# Redesigning a minibinder against a Planctomycetia amidohydrolase

The target was an amidohydrolase from Planctomycetia.

Target sequence: MNESSLSPQSQMEAIDLQMAHLWMVRTFLKHAEETEEDEELQQVARTLYDYMLALGPAVQANDPATYLKQAKKKFSKLRKACELFEEIQPEISDHTNFKMAAVSCRQVINQVEAILSASSY

Starting binder sequence: SRFEEFLKGLSPEAREAAETLIEEFEDEIKSLDENSEKLFPLMQEFFKLAARNGMSSKDIREFVDILFEEFYKNQ

Co-folded model of the target and the binder:
Amino acid sequence: MNESSLSPQSQMEAIDLQMAHLWMVRTFLKHAEETEEDEELQQVARTLYDYMLALGPAVQANDPATYLKQAKKKFSKLRKACELFEEIQPEISDHTNFKMAAVSCRQVINQVEAILSASSY
Amino acid sequence: SRFEEFLKGLSPEAREAAETLIEEFEDEIKSLDENSEKLFPLMQEFFKLAARNGMSSKDIREFVDILFEEFYKNQ
Repeated sequence: MNESSLSPQSQMEAIDLQMAHLWMVRTFLKHAEETEEDEELQQVARTLYDYMLALGPAVQANDPATYLKQAKKKFSKLRKACELFEEIQPEISDHTNFKMAAVSCRQVINQVEAILSASSY
Repeated sequence: SRFEEFLKGLSPEAREAAETLIEEFEDEIKSLDENSEKLFPLMQEFFKLAARNGMSSKDIREFVDILFEEFYKNQ
């Protein structure tokens, strides 16, 4: 289905599903030993967490307008965190887990961007 | 187990999906050694199946927490 045809309710639900995918990335980073030793990776993990935290009240209140406005307002910082993760990931680890975590992060950003670009908020 | 308690809190549809995923992943998770490169690919497959089977974002996040905790507990 084309994102431009989704209601605000459906847009919120689609983004929030992507937040579950982003939660996997953040949770992996939280448990990874490499995160304890790298300030940039800690910053990535914190930014991912903060983005999802900022959206929590609106989804709990079932308030798509507020959700989408917040998601759009804070998106640039999230995208930059993903860009940083992609940049540093090869230096941190070449294990498949880190490569796939970076891929997942990028996939989330791309999907959220597509939804937000179709949103009126 | 934590999975059994988690399953009891789910709707019937979500529970059926979660039970299938636990059965599929149980042996693979148990066979993972420390620093296994299969961890994240398995989690991605879980996400895709959970989403297709109608698990909510909240339920998926809780299950993800359990899976990561069980994986690192067994290291």

All structures and outcomes here were computed rather than measured, so experiments might show different effects on binding.

## 1. Candidate p.Gln44Ser

In the binder's third helix, p.Gln44Ser shortened a glutamine that hydrogen-bonded to target Ser104. The candidate was predicted to bind worse, and the starting design remained the incumbent. Ser44 lost that bond and only grazed target His21, while several neighbouring contacts shifted. Serine can form hydrogen bonds too, but it was probably too short to reach the same partner.

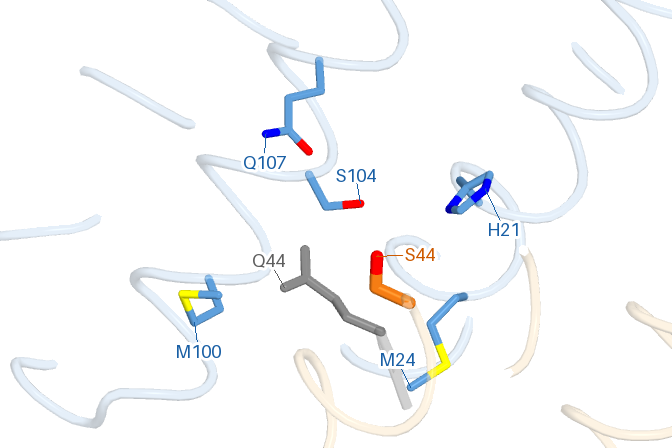
The p.Gln44Ser change, with the old side chain in gray, the new one in orange, and target residues including His21 and Ser104 in blue. Only one of the repeated predictions is pictured each time, with dashes for its possible hydrogen bonds; only those that persist from model to model count as bonds in the text.

## 2. Candidate p.Phe40Thr

The change p.Phe40Thr replaced a helix 3 ring that lay against target Met24, Val25, Phe28, Asn97, Met100, Ala101 and Ser104. The predicted loss was large, and phenylalanine stayed. Thr40 touched only target Gln107, and its backbone no longer bonded to target Asn97. A small, polar side chain presumably could not fill this largely hydrophobic pocket.

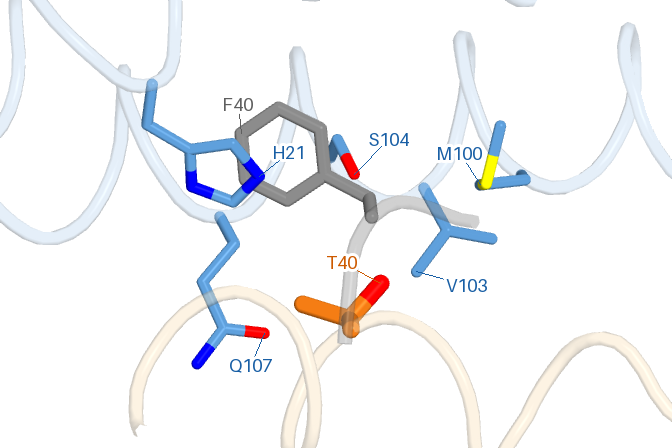
The p.Phe40Thr change near target Met100, Ser104 and Gln107, with the old binder superimposed on the new pose.

## 3. Candidate p.Leu39Met with p.Phe68Lys

In helix 3, p.Leu39Met altered a residue that just brushed target Asn97. In helix 4, p.Phe68Lys replaced a ring resting on target Thr27, Phe28 and His31. The pair badly underperformed in silico and was dropped. No reliable binding arrangement emerged, so new contacts could not be read. Placing a charge against an aromatic surface was a plausible cause, although neither change was isolated.

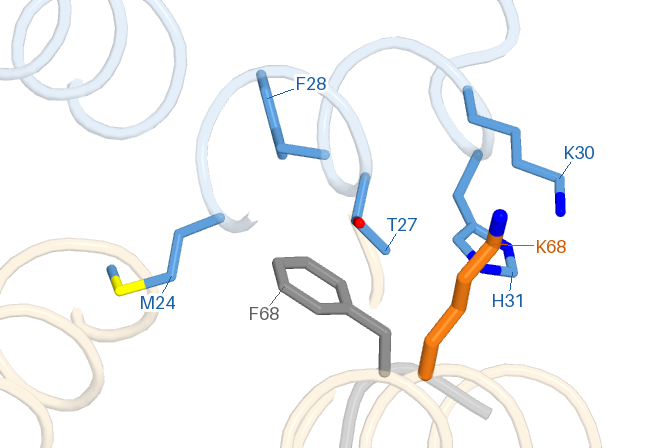
The p.Phe68Lys change overlaid on the incumbent's pose, near target Thr27, Phe28, Lys30 and His31.

## 4. Candidate p.Lys38Asp with p.Phe68Ala

Here p.Lys38Asp reversed a helix 3 charge in marginal contact with target Asn97, while p.Phe68Ala removed the ring from target Thr27, Phe28 and His31. Together they were expected to hurt binding, and neither was kept. Asp38 remained peripheral, and Ala68 scarcely reached target Thr27 and His31. Lost packing seemed the likelier explanation, but the charge reversal may have contributed.

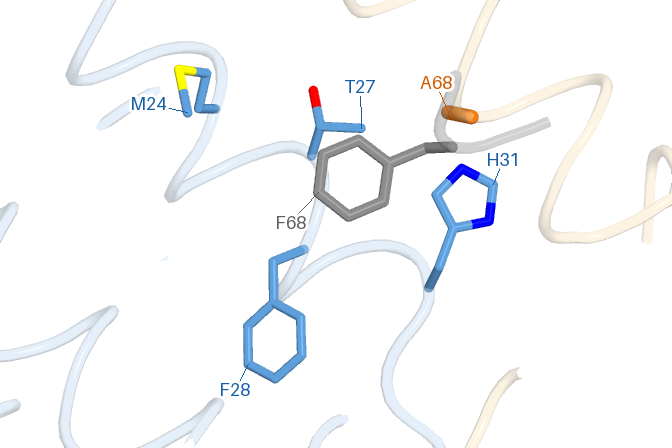
The p.Phe68Ala change beside target Met24, Thr27, Phe28 and His31.

## 5. Candidate p.Phe40Tyr with p.Ala51Val

Both changes lay in helix 3: p.Phe40Tyr added a hydroxyl to the ring between target Met24, Phe28 and Met100, and p.Ala51Val enlarged a residue touching target Leu17. This candidate was predicted to bind better and became the incumbent.

Tyr40 kept most of the pocket contacts and added a hydrogen bond to target Ser104. Val51 still met target Leu17. Nearby, binder Pro41 settled against target Met100, and binder Gln44 bonded to target His21. The gain could have come from the hydroxyl, from valine's larger nonpolar surface, or from both.

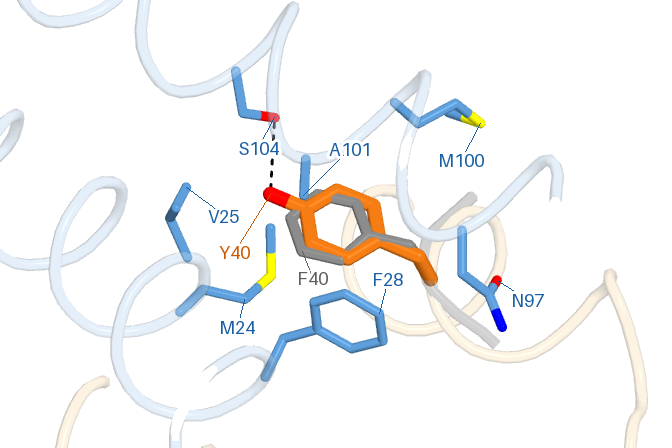
The p.Phe40Tyr change among target Met24, Phe28, Asn97, Met100 and Ser104.

## 6. Candidate p.Ile60Asn with p.Glu69Phe

In helix 4, p.Ile60Asn replaced an isoleucine lying against target Ala20, and p.Glu69Phe replaced a glutamate that hardly met target His31. The combination was predicted to be severely damaging and was discarded. The binder could not be placed with confidence. An amide facing alanine's methyl group might have lacked hydrogen-bond partners, though the new phenylalanine could also have been responsible.

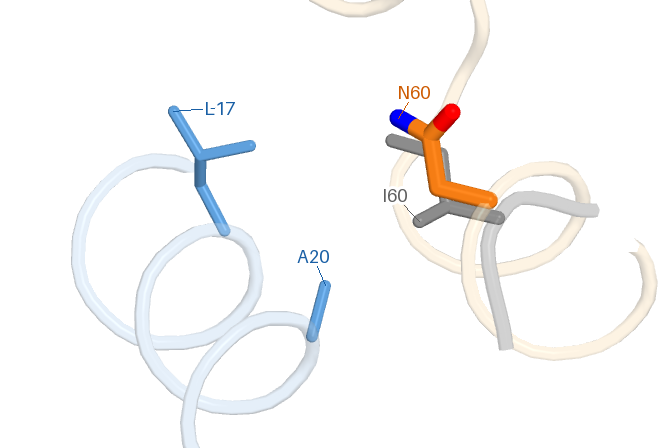
The p.Ile60Asn change next to target Leu17 and Ala20.

## 7. Candidate p.Ser36Tyr

The change p.Ser36Tyr enlarged a residue in the loop before helix 3, where a backbone hydrogen bond joined the binder to target Asn97. A large predicted loss followed, so serine was retained. The modelled complex was too uncertain to interpret. Although a backbone bond needs no particular side chain, a bulky ring may have crowded the loop out of position.

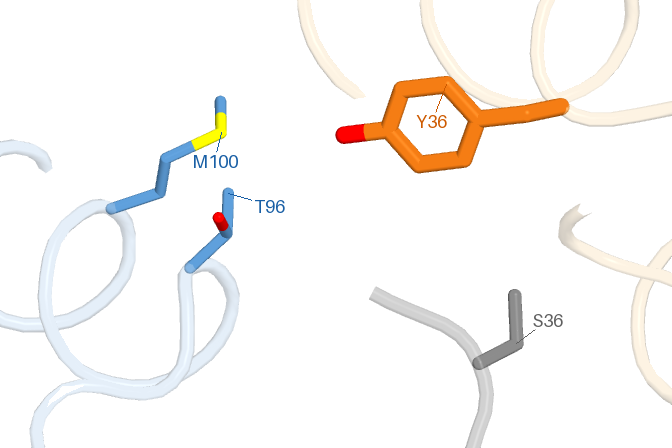
The p.Ser36Tyr change superimposed on the incumbent's pose, with target Thr96 and Met100.

## 8. Candidate p.Glu37Asp

In the same loop, p.Glu37Asp shortened a glutamate that touched target His95 and Thr96 and hydrogen-bonded to the latter. It was predicted to be tolerated, with no clear advantage, and the incumbent stood. Asp37 kept contact with both residues but lost the hydrogen bond, which suggested that this bond contributed little.

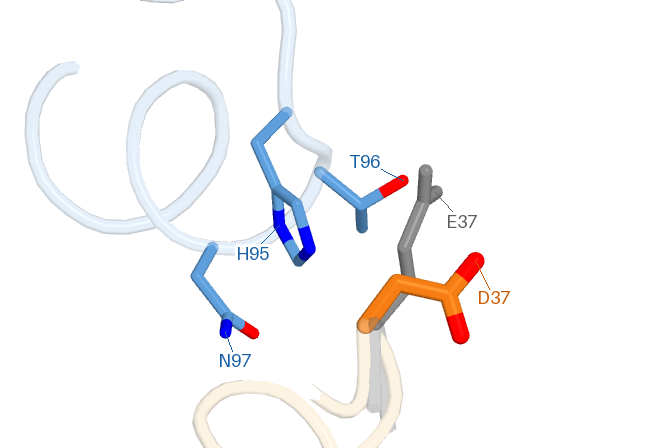
The p.Glu37Asp change beside target His95, Thr96 and Asn97.

## 9. Candidate p.Glu37Tyr with p.Asp65Leu

This candidate combined p.Glu37Tyr, at the loop contact with target His95 and Thr96, and p.Asp65Leu, at a helix 4 aspartate hydrogen-bonded to target Trp23. It was predicted to bind far worse and was set aside. No dependable complex was obtained. Leucine's side chain cannot accept a hydrogen bond from tryptophan's ring NH, which offered one explanation, and added bulk in the loop offered another.

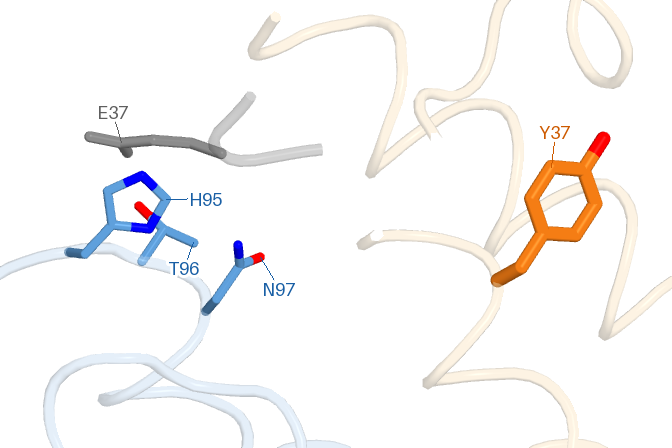
The p.Glu37Tyr change overlaid on the incumbent's pose, near target His95, Thr96 and Asn97.

## 10. Candidate p.Arg61Lys

The change p.Arg61Lys replaced a helix 4 arginine that formed a salt bridge with target Asp16 and lay along target Met19, Ala20 and Trp23. The candidate underperformed in silico, and arginine stayed. Lys61 preserved the packing but not the salt bridge, and binder Tyr40 and Gln44 lost their bonds to target Ser104 and His21, respectively. Positive charge alone was apparently no substitute for arginine's reach and broad guanidinium group.

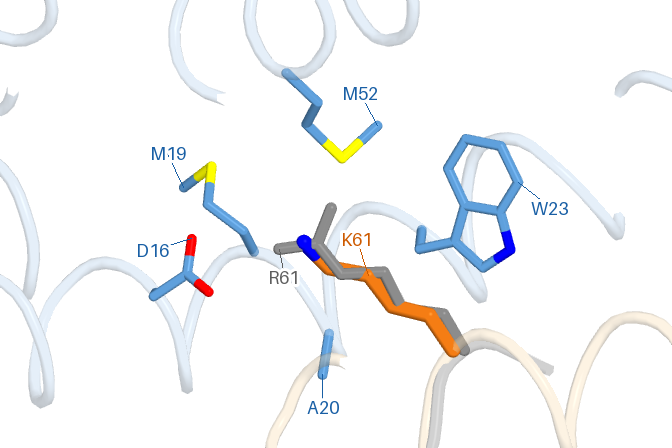
The p.Arg61Lys change with target Asp16, Met19, Ala20 and Trp23.

## 11. Candidate p.Phe68Leu

With p.Phe68Leu, an aliphatic side chain replaced the helix 4 ring that by then contacted target Met24, Thr27, Phe28 and His31. Predicted binding was essentially unchanged, and the incumbent kept phenylalanine. Leu68 held on to target Thr27 and His31, while binder Leu39 picked up target Phe28. Set beside the lysine and alanine candidates, this suggested that hydrophobic bulk mattered more here than aromaticity.

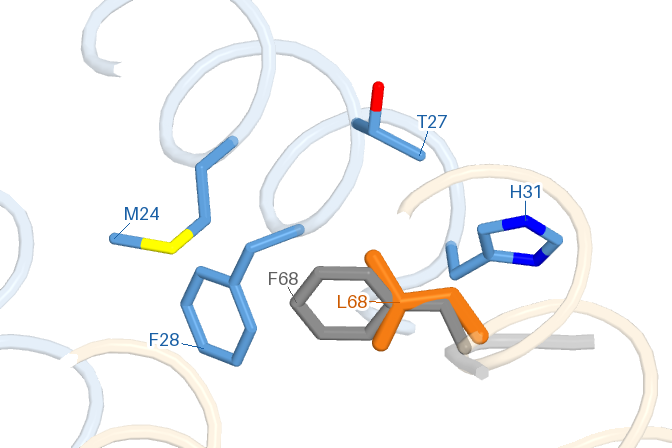
The p.Phe68Leu change against target Met24, Thr27, Phe28 and His31.

## 12. Candidate p.Ser31Gly

The change p.Ser31Gly removed the side chain of a binder loop residue that had no persistent contact with the target. The candidate outperformed the incumbent in silico and replaced it. Gly31 made no lasting contact either, and binder Gln44 lost its bond to target His21 while binder Val64 left target Thr27. The contacts did not explain the gain. Glycine may have allowed a more comfortable loop conformation.

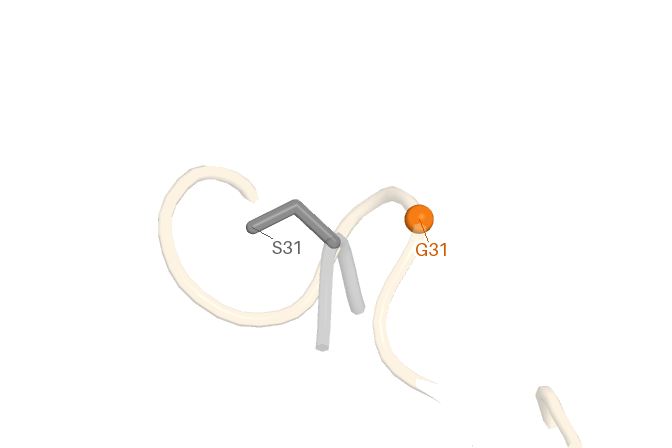
The p.Ser31Gly change, with no target residue near enough to be drawn.

## 13. Candidate p.Glu37Asp with p.Tyr72Trp

The change p.Glu37Asp, at the loop contact with target His95 and Thr96, was paired with p.Tyr72Trp, which enlarged a helix 4 ring resting on target His31. The result was a predicted loss, and neither was carried forward. Asp37 kept its neighbours and hydrogen-bonded to target His95, whereas Trp72 had no stable contact. Since aspartate had been tolerated earlier, a poorly fitting tryptophan was the likelier cause.

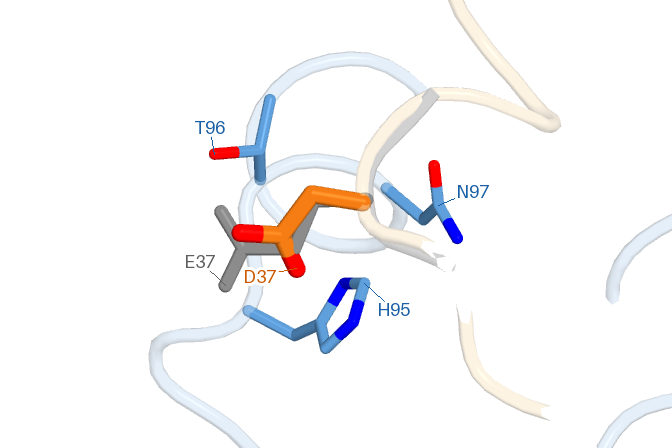
The p.Glu37Asp change near target His95, Thr96 and Asn97.

## 14. Candidate p.Tyr40Phe with p.Arg61Lys

In helix 3, p.Tyr40Phe removed the hydroxyl bonded to target Ser104. In helix 4, p.Arg61Lys replaced the arginine paired with target Asp16. These changes were expected to hurt binding, and the incumbent remained. Phe40 occupied the pocket without the side-chain bond, and Lys61 again lacked the salt bridge. Lysine alone had already underperformed, so the hydroxyl's own value remained unresolved.

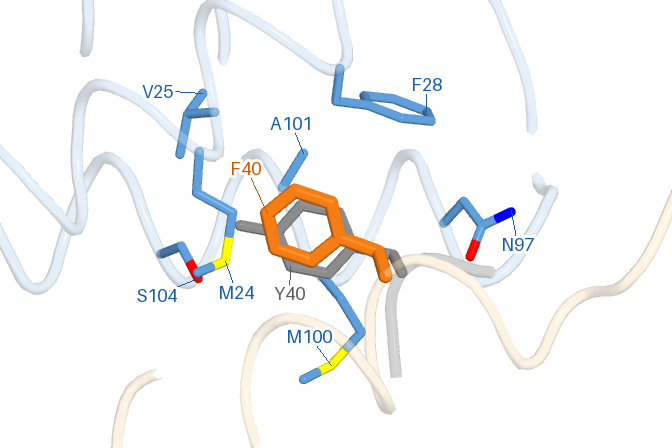
The p.Tyr40Phe change among target Met24, Val25, Phe28, Met100 and Ser104.

## 15. Candidate p.Glu37Asp

The change p.Glu37Asp was made alone in the incumbent carrying Gly31, again shortening the loop side chain that met target His95 and Thr96. It was about neutral in silico and was not adopted. This time Asp37 only skimmed target His95, Thr96 and Asn97. Close contact here therefore seemed dispensable, which strengthened the suspicion that Trp72 had caused the loss in candidate 13.

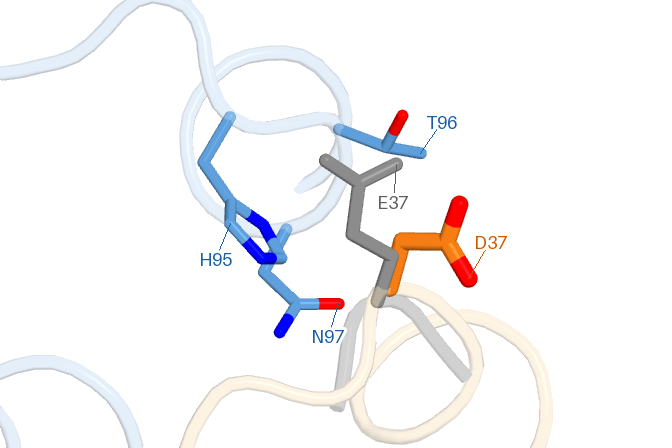
The p.Glu37Asp change alongside target His95, Thr96 and Asn97.

## 16. Candidate p.Pro41Leu with p.Arg61Phe

Here p.Pro41Leu replaced a helix 3 proline touching target Met100, and p.Arg61Phe replaced the helix 4 arginine that spanned target Asp16, Met19, Ala20 and Trp23. The pair was predicted to be highly damaging and was rejected. The binder's position on the target became uncertain. Phenylalanine could not form the salt bridge, but removing proline might also have reshaped the beginning of helix 3.

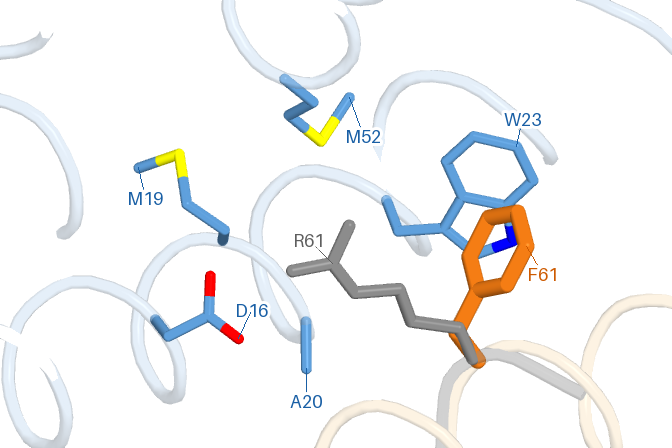
The p.Arg61Phe change superimposed on the incumbent's pose, near target Asp16, Met19, Ala20 and Trp23.

## 17. Candidate p.Ser57Thr with p.Asp65Gly

In helix 4, p.Ser57Thr added a methyl group to a serine hydrogen-bonded to the backbone and side chain of target Asp16, while p.Asp65Gly removed the carboxylate bonded to target Trp23. The candidate was predicted to bind much worse, leaving the incumbent in place.

Thr57 touched target Leu17 and kept only the bond to the Asp16 side chain. Gly65 lost the bond to target Trp23, and distant contacts with target His95, Thr96 and Met100 also loosened. Lost hydrogen bonds and glycine's tendency to destabilize helices were both plausible causes, and neither change could be blamed alone.

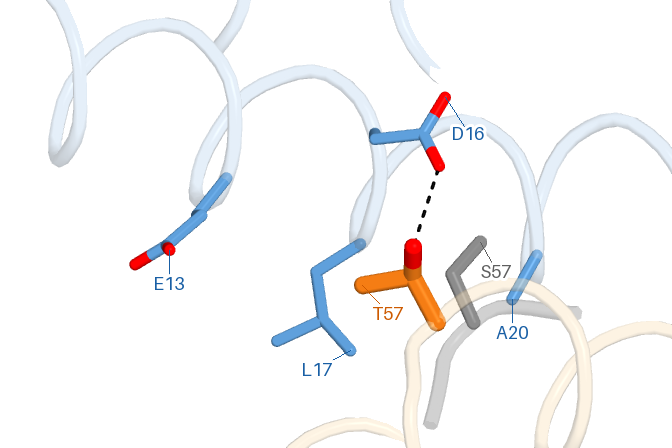
The p.Ser57Thr change beside target Glu13, Asp16, Leu17 and Ala20.

## The final design and the target's preferences

The best design was candidate 12, which carried p.Ser31Gly, p.Phe40Tyr and p.Ala51Val. It was predicted to bind far better than the starting design, with a confidently modelled interface.

Final binder sequence: SRFEEFLKGLSPEAREAAETLIEEFEDEIKGLDENSEKLYPLMQEFFKLAVRNGMSSKDIREFVDILFEEFYKNQ

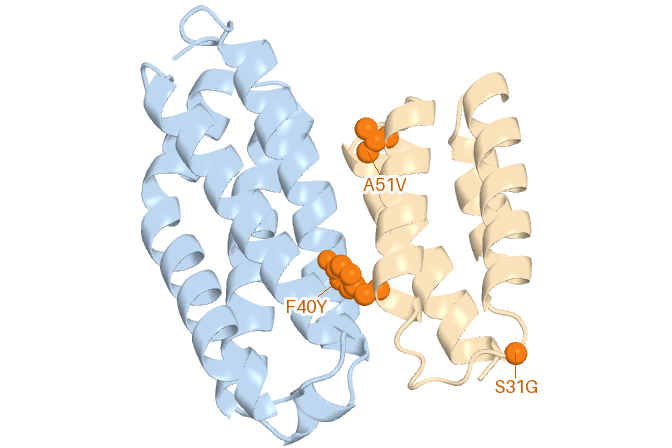
The whole final complex, with the target in pale blue, the binder in pale orange, and side chains that differ from the start as orange spheres.

The predictions favored a hydrophobic face built from binder helices 3 and 4. Position 40 called for a large aromatic ring between target Met24, Phe28 and Met100. Tyrosine there and valine at 51 gave a gain as a pair. Position 68 accepted phenylalanine or leucine against target Thr27 and His31. Binder Met43, Phe47, Ile60 and Val64 completed the face around target Ala20, Trp23 and Met24, though none was varied alone, and binder Tyr72 covered target His31.

Around this face, the predictions favored polar side chains of suitable reach: binder Gln44 for target Ser104, Arg61 for target Asp16 and, less certainly, Ser57 for target Asp16 and Asp65 for target Trp23. In the binder loop they favored glycine at 31 and serine at 36, and accepted either acidic residue at 37.

The predictions disfavored a small polar residue at binder position 40, serine at 44, lysine at 61 and a bulky ring at 36. Paired changes also cautioned against a tiny or charged residue at 68, a polar one at 60, tryptophan at 72 and removal of the carboxylate at 65.